# Mutants of a nanobody against a Rhodanobacteraceae antitoxin protein

The target is an antitoxin Xre/MbcA/ParS-like toxin-binding domain-containing protein from Rhodanobacteraceae, and the sequence used may be a single domain of it. The site consists of helical surfaces and an adjoining loop, where hydrophobic side chains lie beside polar and acidic ones.

Target sequence: MRQAVRSSKASDSLRNVSEELRGLDRVRDAAVQRAFSVLEEQHAAIAHLVIQSIGDRQRAARWMCMHQRAFGGRSAYDLLAEGDVDTVCDRLTANMPVPTIASQRDAAY

Starting nanobody (VHH): QLQLVESGGGLVQAGGSMRLSCAASRNIEYLILGWHRQAPGKQRELVAKILGTWTKYADSVKGRFTISRDNTKNTVYLQMNSLKVEDTAVYYCAAGPIFEDDFYWGQGTQVTVSS

The predicted pose of the binder on its target:
């Protein structure tokens, strides 16, 4: 009886946590899409390249927001805001093969 | 599948110029494109790469080599000026999409720079 009551109460608490996190995910997803619309307006060539290379707009939009080690833990948007196109394009082209072991390690990032 | 065919290599005297071409079997507009080279006994190294209008070069060729492309012909070029004996190598064309491991290579074309 006490175990059944604890399980029900814990289940309700975890449901509330799950619902809150999903709500924040929806807000974040909307912001991710709005940011990509700004990129399409202000850097159409970059936006187009990322979409075509990744294969779909939603994944392209999420990639632009990723915190990446190659960007010092920042996003591609942070670099573009500073005018650093070269580092972003260097990352986009990092899968171009180069010497064996070093190239594979760098491609992982 | 993407096939790449290099042409334009051969023998040239030091200080000379040469243009390599790489014809692709399909559209290259949104691909990462590049040229690599491999000298005898050395590992293959990146010479130049291009994405859209953005280019990057190895330090050893900056100011002497120019990568370019013609999307209407599905062709990428390497213009090599002021050639040195050290530029002697097999030159390979490479192309592939962003974020995928599926890169395609040509068979290579020999460039020999004589003194």
């Amino acid at each position: 009886m006490r175990q059944a009551v604890r399980s029900s109460k814990a289940s309700d608490s975890l449901r509330n946590v799950s619902e809150e996190l999903r709500g924040l995910d929806r807000v974040r997803d909307a912001a991710v899409q709005r940011a990509f619309s700004v990129l399409e307006e202000q850097h159409a060539a970059i936006a187009h390249l990322v979409i075509q290379s990744i294969g779909d707009r939603q994944r392209a939009a999420r990639w632009m927001c990723m915190h990446q080690r190659a960007f010092g833990g920042r996003s591609a948007y942070d670099l573009l805001a500073e005018g650093d196109v070269d580092t972003v394009c260097d990352r986009l082209t990092a899968n171009m093969p180069v010497p064996t072991i070093a190239s594979q390690r760098d491609a992982a990032y | 599948q993407l096939q790449l065919v290099e042409s334009g290599g051969g023998l040239v005297q030091a200080g000379g110029s040469m243009r390599l071409s790489c014809a692709a079997s399909r559209n290259i507009e949104y691909l990462i494109l590049g040229w690599h080279r491999q000298a005898p006994g050395k590992q293959r190294e990146l010479v130049a790469k291009i994405l859209g209008t953005w280019t990057k070069y190895a330090d050893s060729v900056k100011g002497r080599f120019t990568i370019s492309r013609d999307n209407t012909k599905n062709t990428v070029y390497l213009q090599m000026n002021s050639l040195k004996v050290e530029d002697t190598a097999v030159y390979y064309c490479a192309a592939g999409p962003i974020f995928e491991d599926d890169f395609y290579w040509g068979q290579g074309t020999q460039v020999t720079v004589s003194s």

All structures and binding outcomes here are computer predictions, not measurements. Numbering is sequential along each chain and follows no antibody scheme.

The binder initially meets the target through its three complementarity-determining regions (CDRs) and part of its framework. Each mutant is made from, and compared with, the best design so far.

## Ile32Trp and Phe103Tyr

All told, the mutant with Ile32Trp and Phe103Tyr is predicted to bind more weakly, and neither mutation is kept. Originally, Ile32 in CDR1 lies against target Thr93 and Met96, while Phe103 in CDR3 covers target Asn95, Met96 and Pro97. The mutant cannot be placed reliably. Tryptophan may be too bulky, but the two effects cannot be separated.

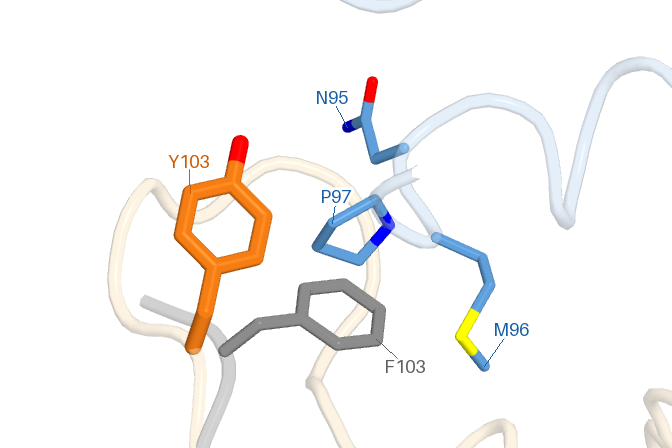
Phe103Tyr overlaid on the earlier pose, with the old side chain gray, the new one orange and target Asn95, Met96 and Pro97 blue. Dashes in these pictures mark polar contacts in a single prediction; the text counts only contacts that most of the models share.

## Gly96Ala

The sequence containing Gly96Ala is predicted to bind more loosely and is set aside. Gly96 in CDR3 has no consistent target contact, and the mutant's position is uncertain, so contacts offer no explanation. An added methyl group might restrict the shape of this version of the loop.

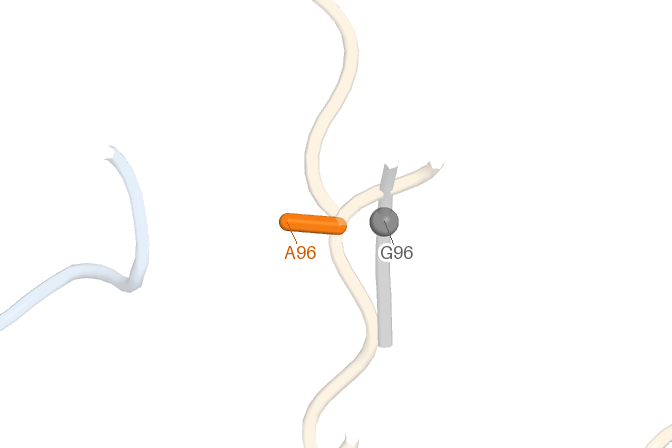
Gly96Ala overlaid on the earlier pose, with no target residue near enough to draw.

## Phe103His

Put simply, Phe103His is expected to make the binder stick less tightly, so the starting design stands. The binder's phenylalanine rests on target Asn95, Met96 and Pro97, whereas histidine yields no dependable complex. A smaller, more polar ring probably suits the methionine and proline surface less well.

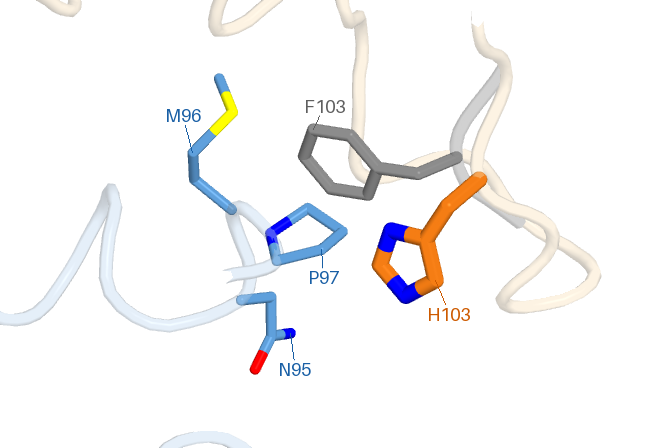
Phe103His overlaid on the earlier pose, beside target Asn95, Met96 and Pro97.

## Pro97Lys

Overall, the Pro97Lys mutant is predicted to bind more strongly and becomes the best design so far. In CDR3, proline only grazes target Ser53, while lysine forms a hydrogen bond through its backbone to target Asn95. Replacing proline restores an amide hydrogen and relaxes the backbone, which may help the loop meet the target, although the side chain could also matter.

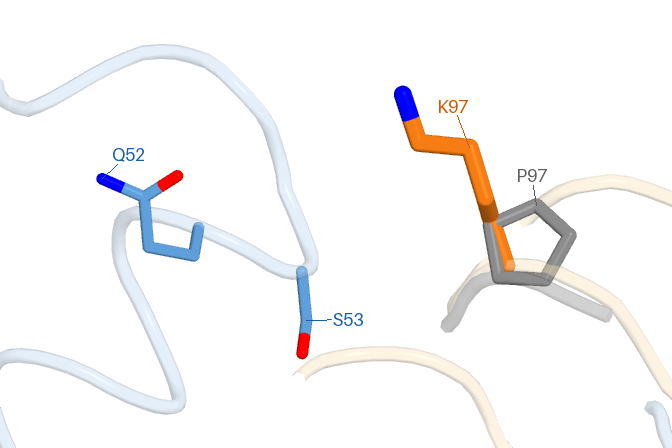
Binder Pro97Lys near target Gln52 and Ser53.

## Tyr30Gly

With Tyr30Gly, modelled binding is looser, and the mutation is not adopted. Tyr30 in CDR1 lies across target His48, Leu49 and Gln52, whereas glycine only brushes Gln52 and Ser53. The ring's coverage of this helix is lost, apparently without compensation in this design.

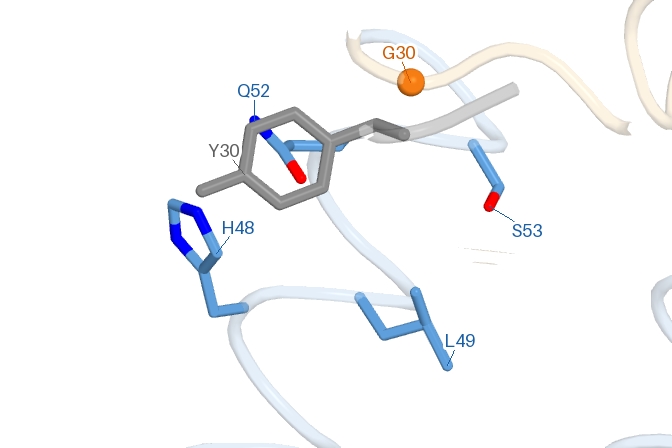
Tyr30Gly beside target His48, Leu49, Gln52 and Ser53.

## Trp54Tyr

In short, Trp54Tyr weakens the predicted hold on the target, so tryptophan stays. Trp54 in CDR2 hydrogen-bonds to target Asp86 and sits against Asp86, Cys89 and Asp90. The mutant has no trustworthy placement. Tyrosine is also an aromatic hydrogen-bond donor, which suggests that the size and geometry of the indole matter.

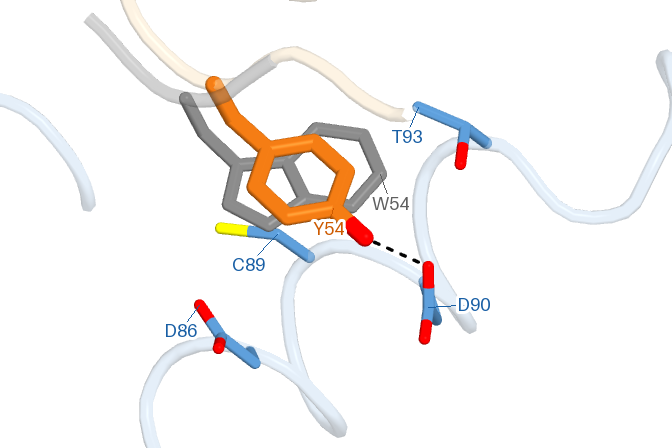
Trp54Tyr with target Asp86, Cys89, Asp90 and Thr93.

## Phe99Gln

On balance, the Phe99Gln mutant is computed to bind more weakly and is dropped. Phe99 in CDR3 meets a hydrophobic patch of target Ile54, Trp63 and Leu92, of which glutamine retains only Ile54. Binder Tyr30 also loses target Leu49. A flexible, polar amide is probably a poor substitute for a ring on this surface.

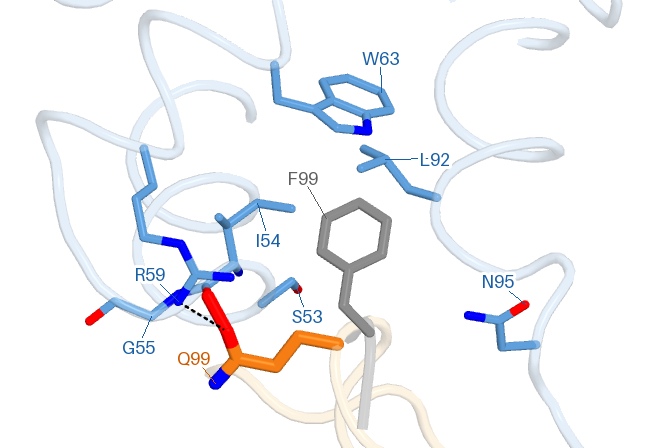
Phe99Gln among target residues including Ile54, Trp63 and Leu92.

## Phe99Ile

The sequence carrying Phe99Ile is predicted to bind more loosely, and phenylalanine remains. Isoleucine touches target Ser53 and Ile54 but gives up Trp63 and Leu92. Elsewhere, binder Lys49 loses target Met96, and the backbone of binder Glu100 loses its hydrogen bond to target Asn95. Hydrophobicity alone seems insufficient without the ring's reach.

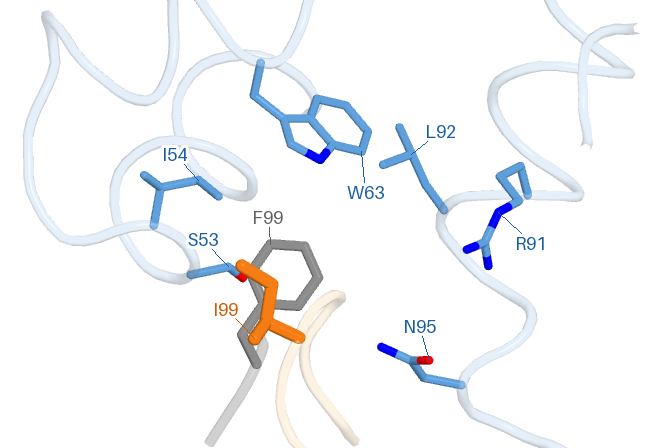
Phe99Ile near target Ser53, Ile54, Trp63 and Leu92.

## Leu51Val

Put simply, Leu51Val is expected to loosen the binder's grip, so it is discarded. Leu51 in CDR2 contacts target Leu49, Leu92 and Thr93, while valine keeps only Leu49 and Thr93. The shorter side chain probably leaves a gap between the target helices unfilled.

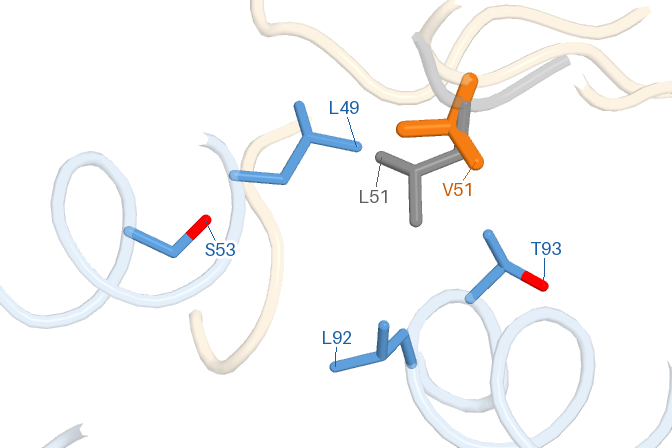
Leu51Val with target Leu49, Ser53, Leu92 and Thr93.

## Lys97Pro and Phe103Asp

All told, the mutant with Lys97Pro and Phe103Asp is predicted to bind far more weakly, and neither mutation is kept. Beforehand, the binder's Lys97 backbone bonds to target Asn95, and its Phe103 covers target Asn95, Met96 and Pro97. No reliable complex emerges afterwards. Restoring proline undoes an earlier gain, and aspartate would put a charge against a largely nonpolar surface, but their shares of the loss are unknown.

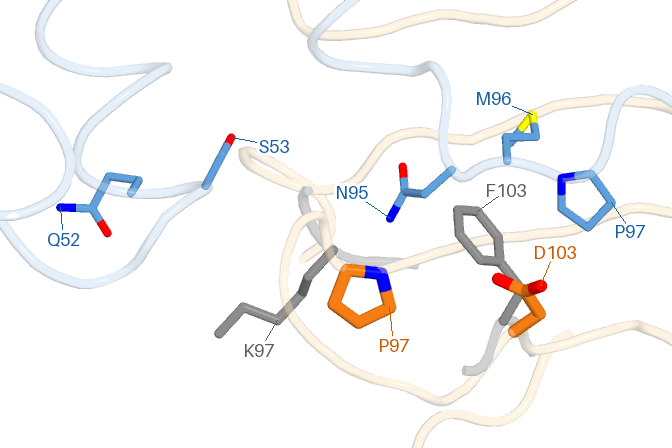
Lys97Pro and Phe103Asp overlaid on the earlier pose, with target Gln52, Ser53, Asn95, Met96 and Pro97.

## Tyr30Arg

The sequence containing Tyr30Arg binds more loosely in the model and is set aside. Of the tyrosine's target partners, His48, Leu49 and Gln52, arginine keeps only Gln52. Binder Phe99 also loses target Trp63. A long, charged side chain apparently cannot reproduce the flat ring's fit against the helix.

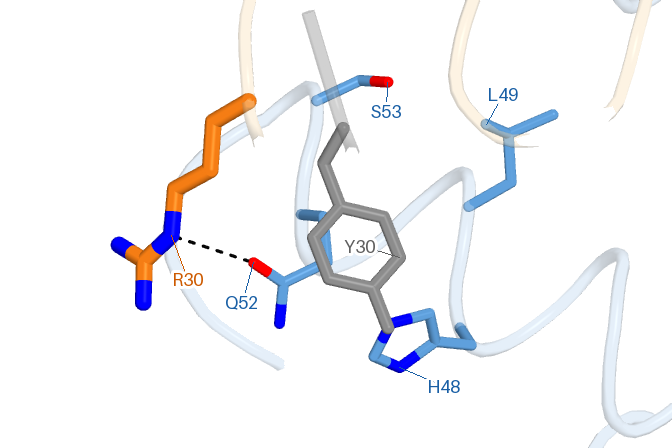
Tyr30Arg beside target His48, Leu49, Gln52 and Ser53.

## Gly96Ala beside Lys97

In short, Gly96Ala is now predicted to make the binder stick more tightly, and it is carried forward. Where glycine had no steady contact, alanine lightly touches target Asn95 and Met96. Binder Lys49 gains hydrogen bonds to the backbone of target Thr93 and Met96, while binder His36, Phe103 and Trp105 lose their contacts with target Pro97.

The earlier, unfavorable Gly96Ala mutant differs only in having proline at binder position 97. The effect therefore depends on this neighbor, perhaps because the loop accommodates the methyl group only without proline's constraint.

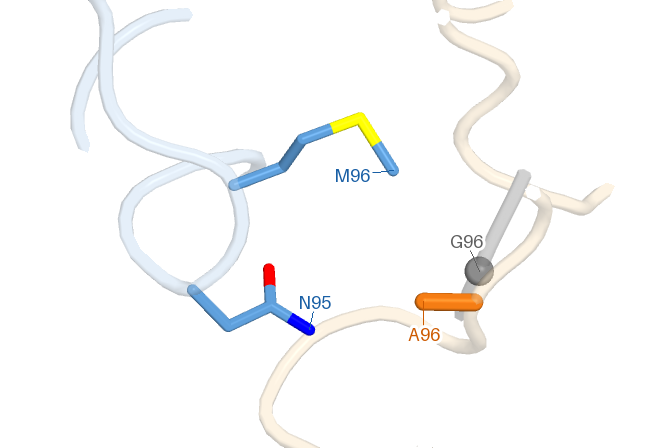
Gly96Ala next to target Asn95 and Met96.

## Trp54Met

Overall, the Trp54Met mutant is computed to bind far more weakly and is dropped. The binder's tryptophan spans target Asp86, Cys89, Asp90 and Thr93 and hydrogen-bonds to Asp86. The mutant's arrangement is unresolved. Methionine offers neither a ring nor a side-chain donor, which may explain why its penalty is larger than tyrosine's was in an earlier design.

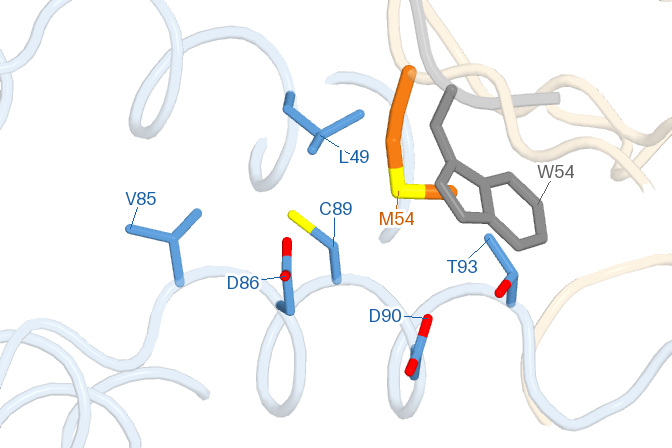
Trp54Met among target residues including Asp86, Cys89, Asp90 and Thr93.

## Lys97Asn

With Lys97Asn, predicted binding is much looser, so lysine stays. Binder Lys97 bonds to target Asn95 through its backbone, and the mutant cannot be positioned with confidence. Asparagine could make the same bond, so that contact does not explain the result. Lysine's length, charge or backbone preferences may contribute something beyond the removal of proline.

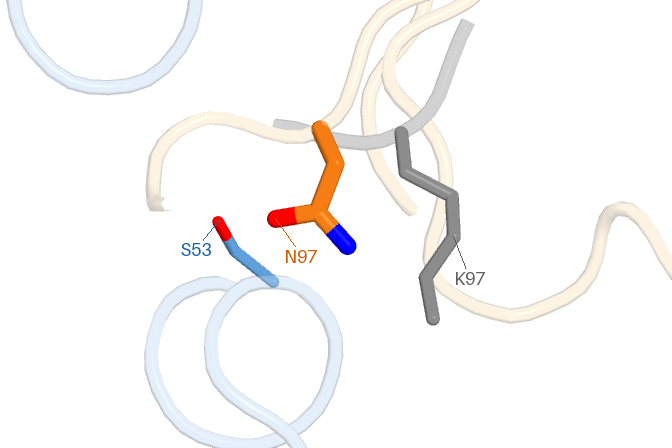
Lys97Asn near target Ser53.

## Tyr30Gly and Phe103Tyr

Put simply, Tyr30Gly and Phe103Tyr together are expected to tighten binding, and both enter the best design so far. Binder Tyr103 keeps phenylalanine's packing against target Asn95 and Met96 and adds a hydrogen bond to the Asn95 backbone. Binder Gly30 trades packing against target His48, Leu49 and Gln52 for glancing contact with Gln52 and Ser53. Meanwhile, binder Glu29 settles against target Gln52, and binder Phe99 gains a backbone hydrogen bond to target Asn95 but loses target Ile54.

Both mutations appeared in unfavorable mutants earlier, and neither is tested alone in this background, so the gain belongs to the pair.

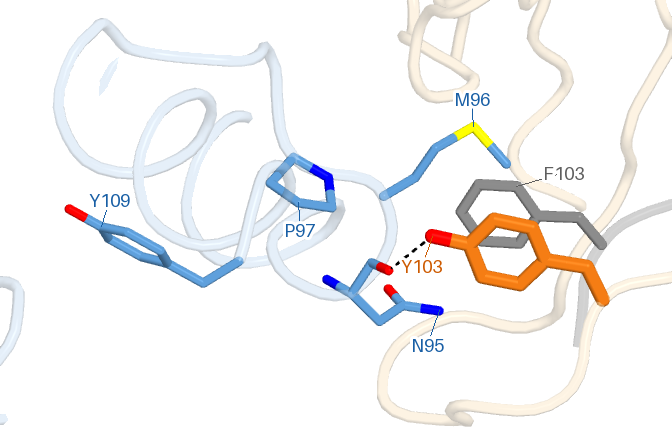
Phe103Tyr with target Asn95, Met96, Pro97 and Tyr109.

## Ile98Val

On balance, the Ile98Val mutant is predicted to bind more strongly and is carried forward. In CDR3, valine keeps isoleucine's contacts with target Ser53, Ile54 and Leu92, and binder Phe99 regains target Ile54. Trimming one carbon may let the neighboring ring settle while preserving the hydrophobic fit.

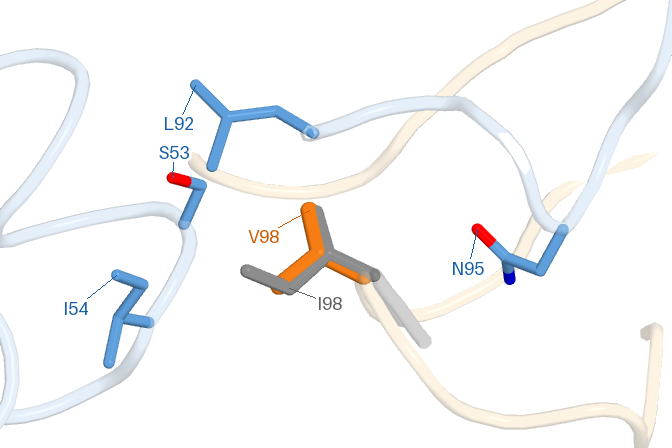
Ile98Val with target Ser53, Ile54, Leu92 and Asn95.

## Val98Gln

The binder sequence containing Val98Gln is modelled as binding more loosely, so valine remains. Glutamine leaves target Ser53 and Ile54, lies against Leu92, Ala94 and Asn95, and hydrogen-bonds to the backbone of Ala94 and Asn95. Binder Glu29 loses target His48 and Gln52, and binder Leu51 loses target Leu49. The new hydrogen bonds apparently do not repay the contacts lost along the helix.

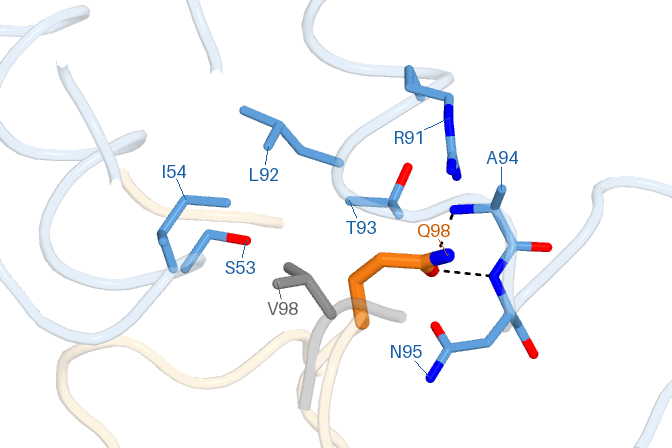
Binder Val98Gln near target Ser53, Ile54, Leu92, Ala94 and Asn95.

## Ala58Leu

In short, Ala58Leu is predicted to leave the binder sticking about as before, and it is not adopted. Ala58 in CDR2 scarcely reaches target Val98, whereas leucine rests against target Val98 and Pro99. Extra contact with this part of the target loop seems to add little.

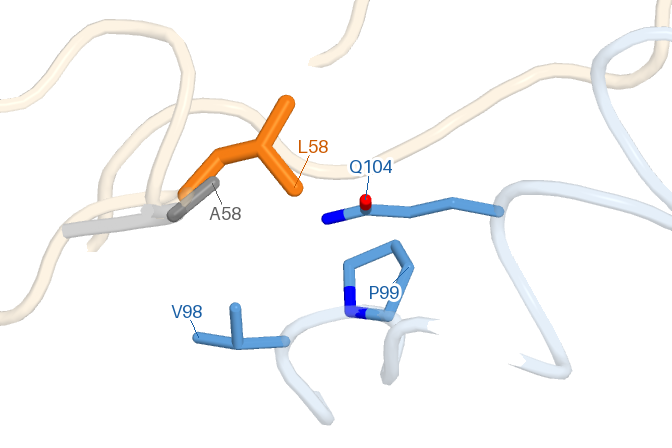
Ala58Leu beside target Val98, Pro99 and Gln104.

## The final design and the target's preferences

The best design overall carries Tyr30Gly, Gly96Ala, Pro97Lys, Ile98Val and Phe103Tyr. Its predicted binding is far stronger than that of the start, and its interface is modelled with confidence.

Final sequence: QLQLVESGGGLVQAGGSMRLSCAASRNIEGLILGWHRQAPGKQRELVAKILGTWTKYADSVKGRFTISRDNTKNTVYLQMNSLKVEDTAVYYCAAAKVFEDDYYWGQGTQVTVSS

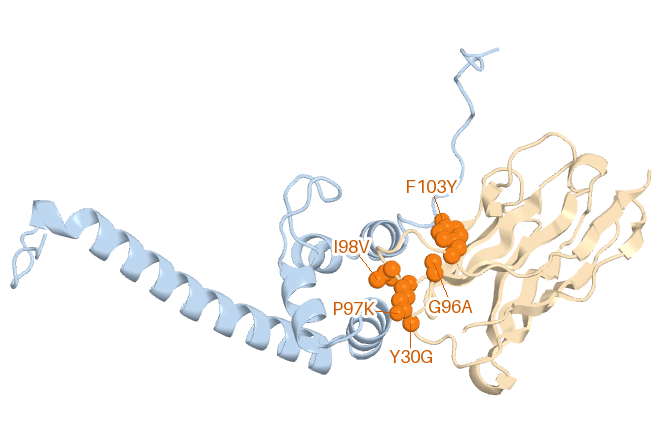
The final complex, with the target pale blue, the binder pale orange and side chains that differ from the start as orange spheres.

The predictions favor closely fitted hydrophobic side chains against the target helices. In CDR2, these are tryptophan at 54, bonded to target Asp86, and leucine at 51, long enough to reach target Leu92. In CDR3, they are a compact valine at 98 and phenylalanine at 99, whose ring spans target Ile54, Trp63 and Leu92. Binder Lys49 bonds to target Thr93 and Met96, and binder Lys56 forms a salt bridge with target Asp90, although no mutant tests either lysine.

At the target loop, the predictions favor hydrogen bonds to Asn95, made by binder Tyr103 and the backbone of binder Lys97, Phe99 and Glu100. Lysine is preferred at binder position 97, and alanine at 96 helps beside lysine but not beside proline. Binder position 103 suits a large aromatic ring, with tyrosine there and glycine at 30 supported only as a pair.

The predictions argue against replacing binder Trp54, shortening Leu51 or removing the Phe99 ring. They also disfavor glutamine at 98, proline or asparagine at 97, arginine at 30, and histidine or probably aspartate at 103.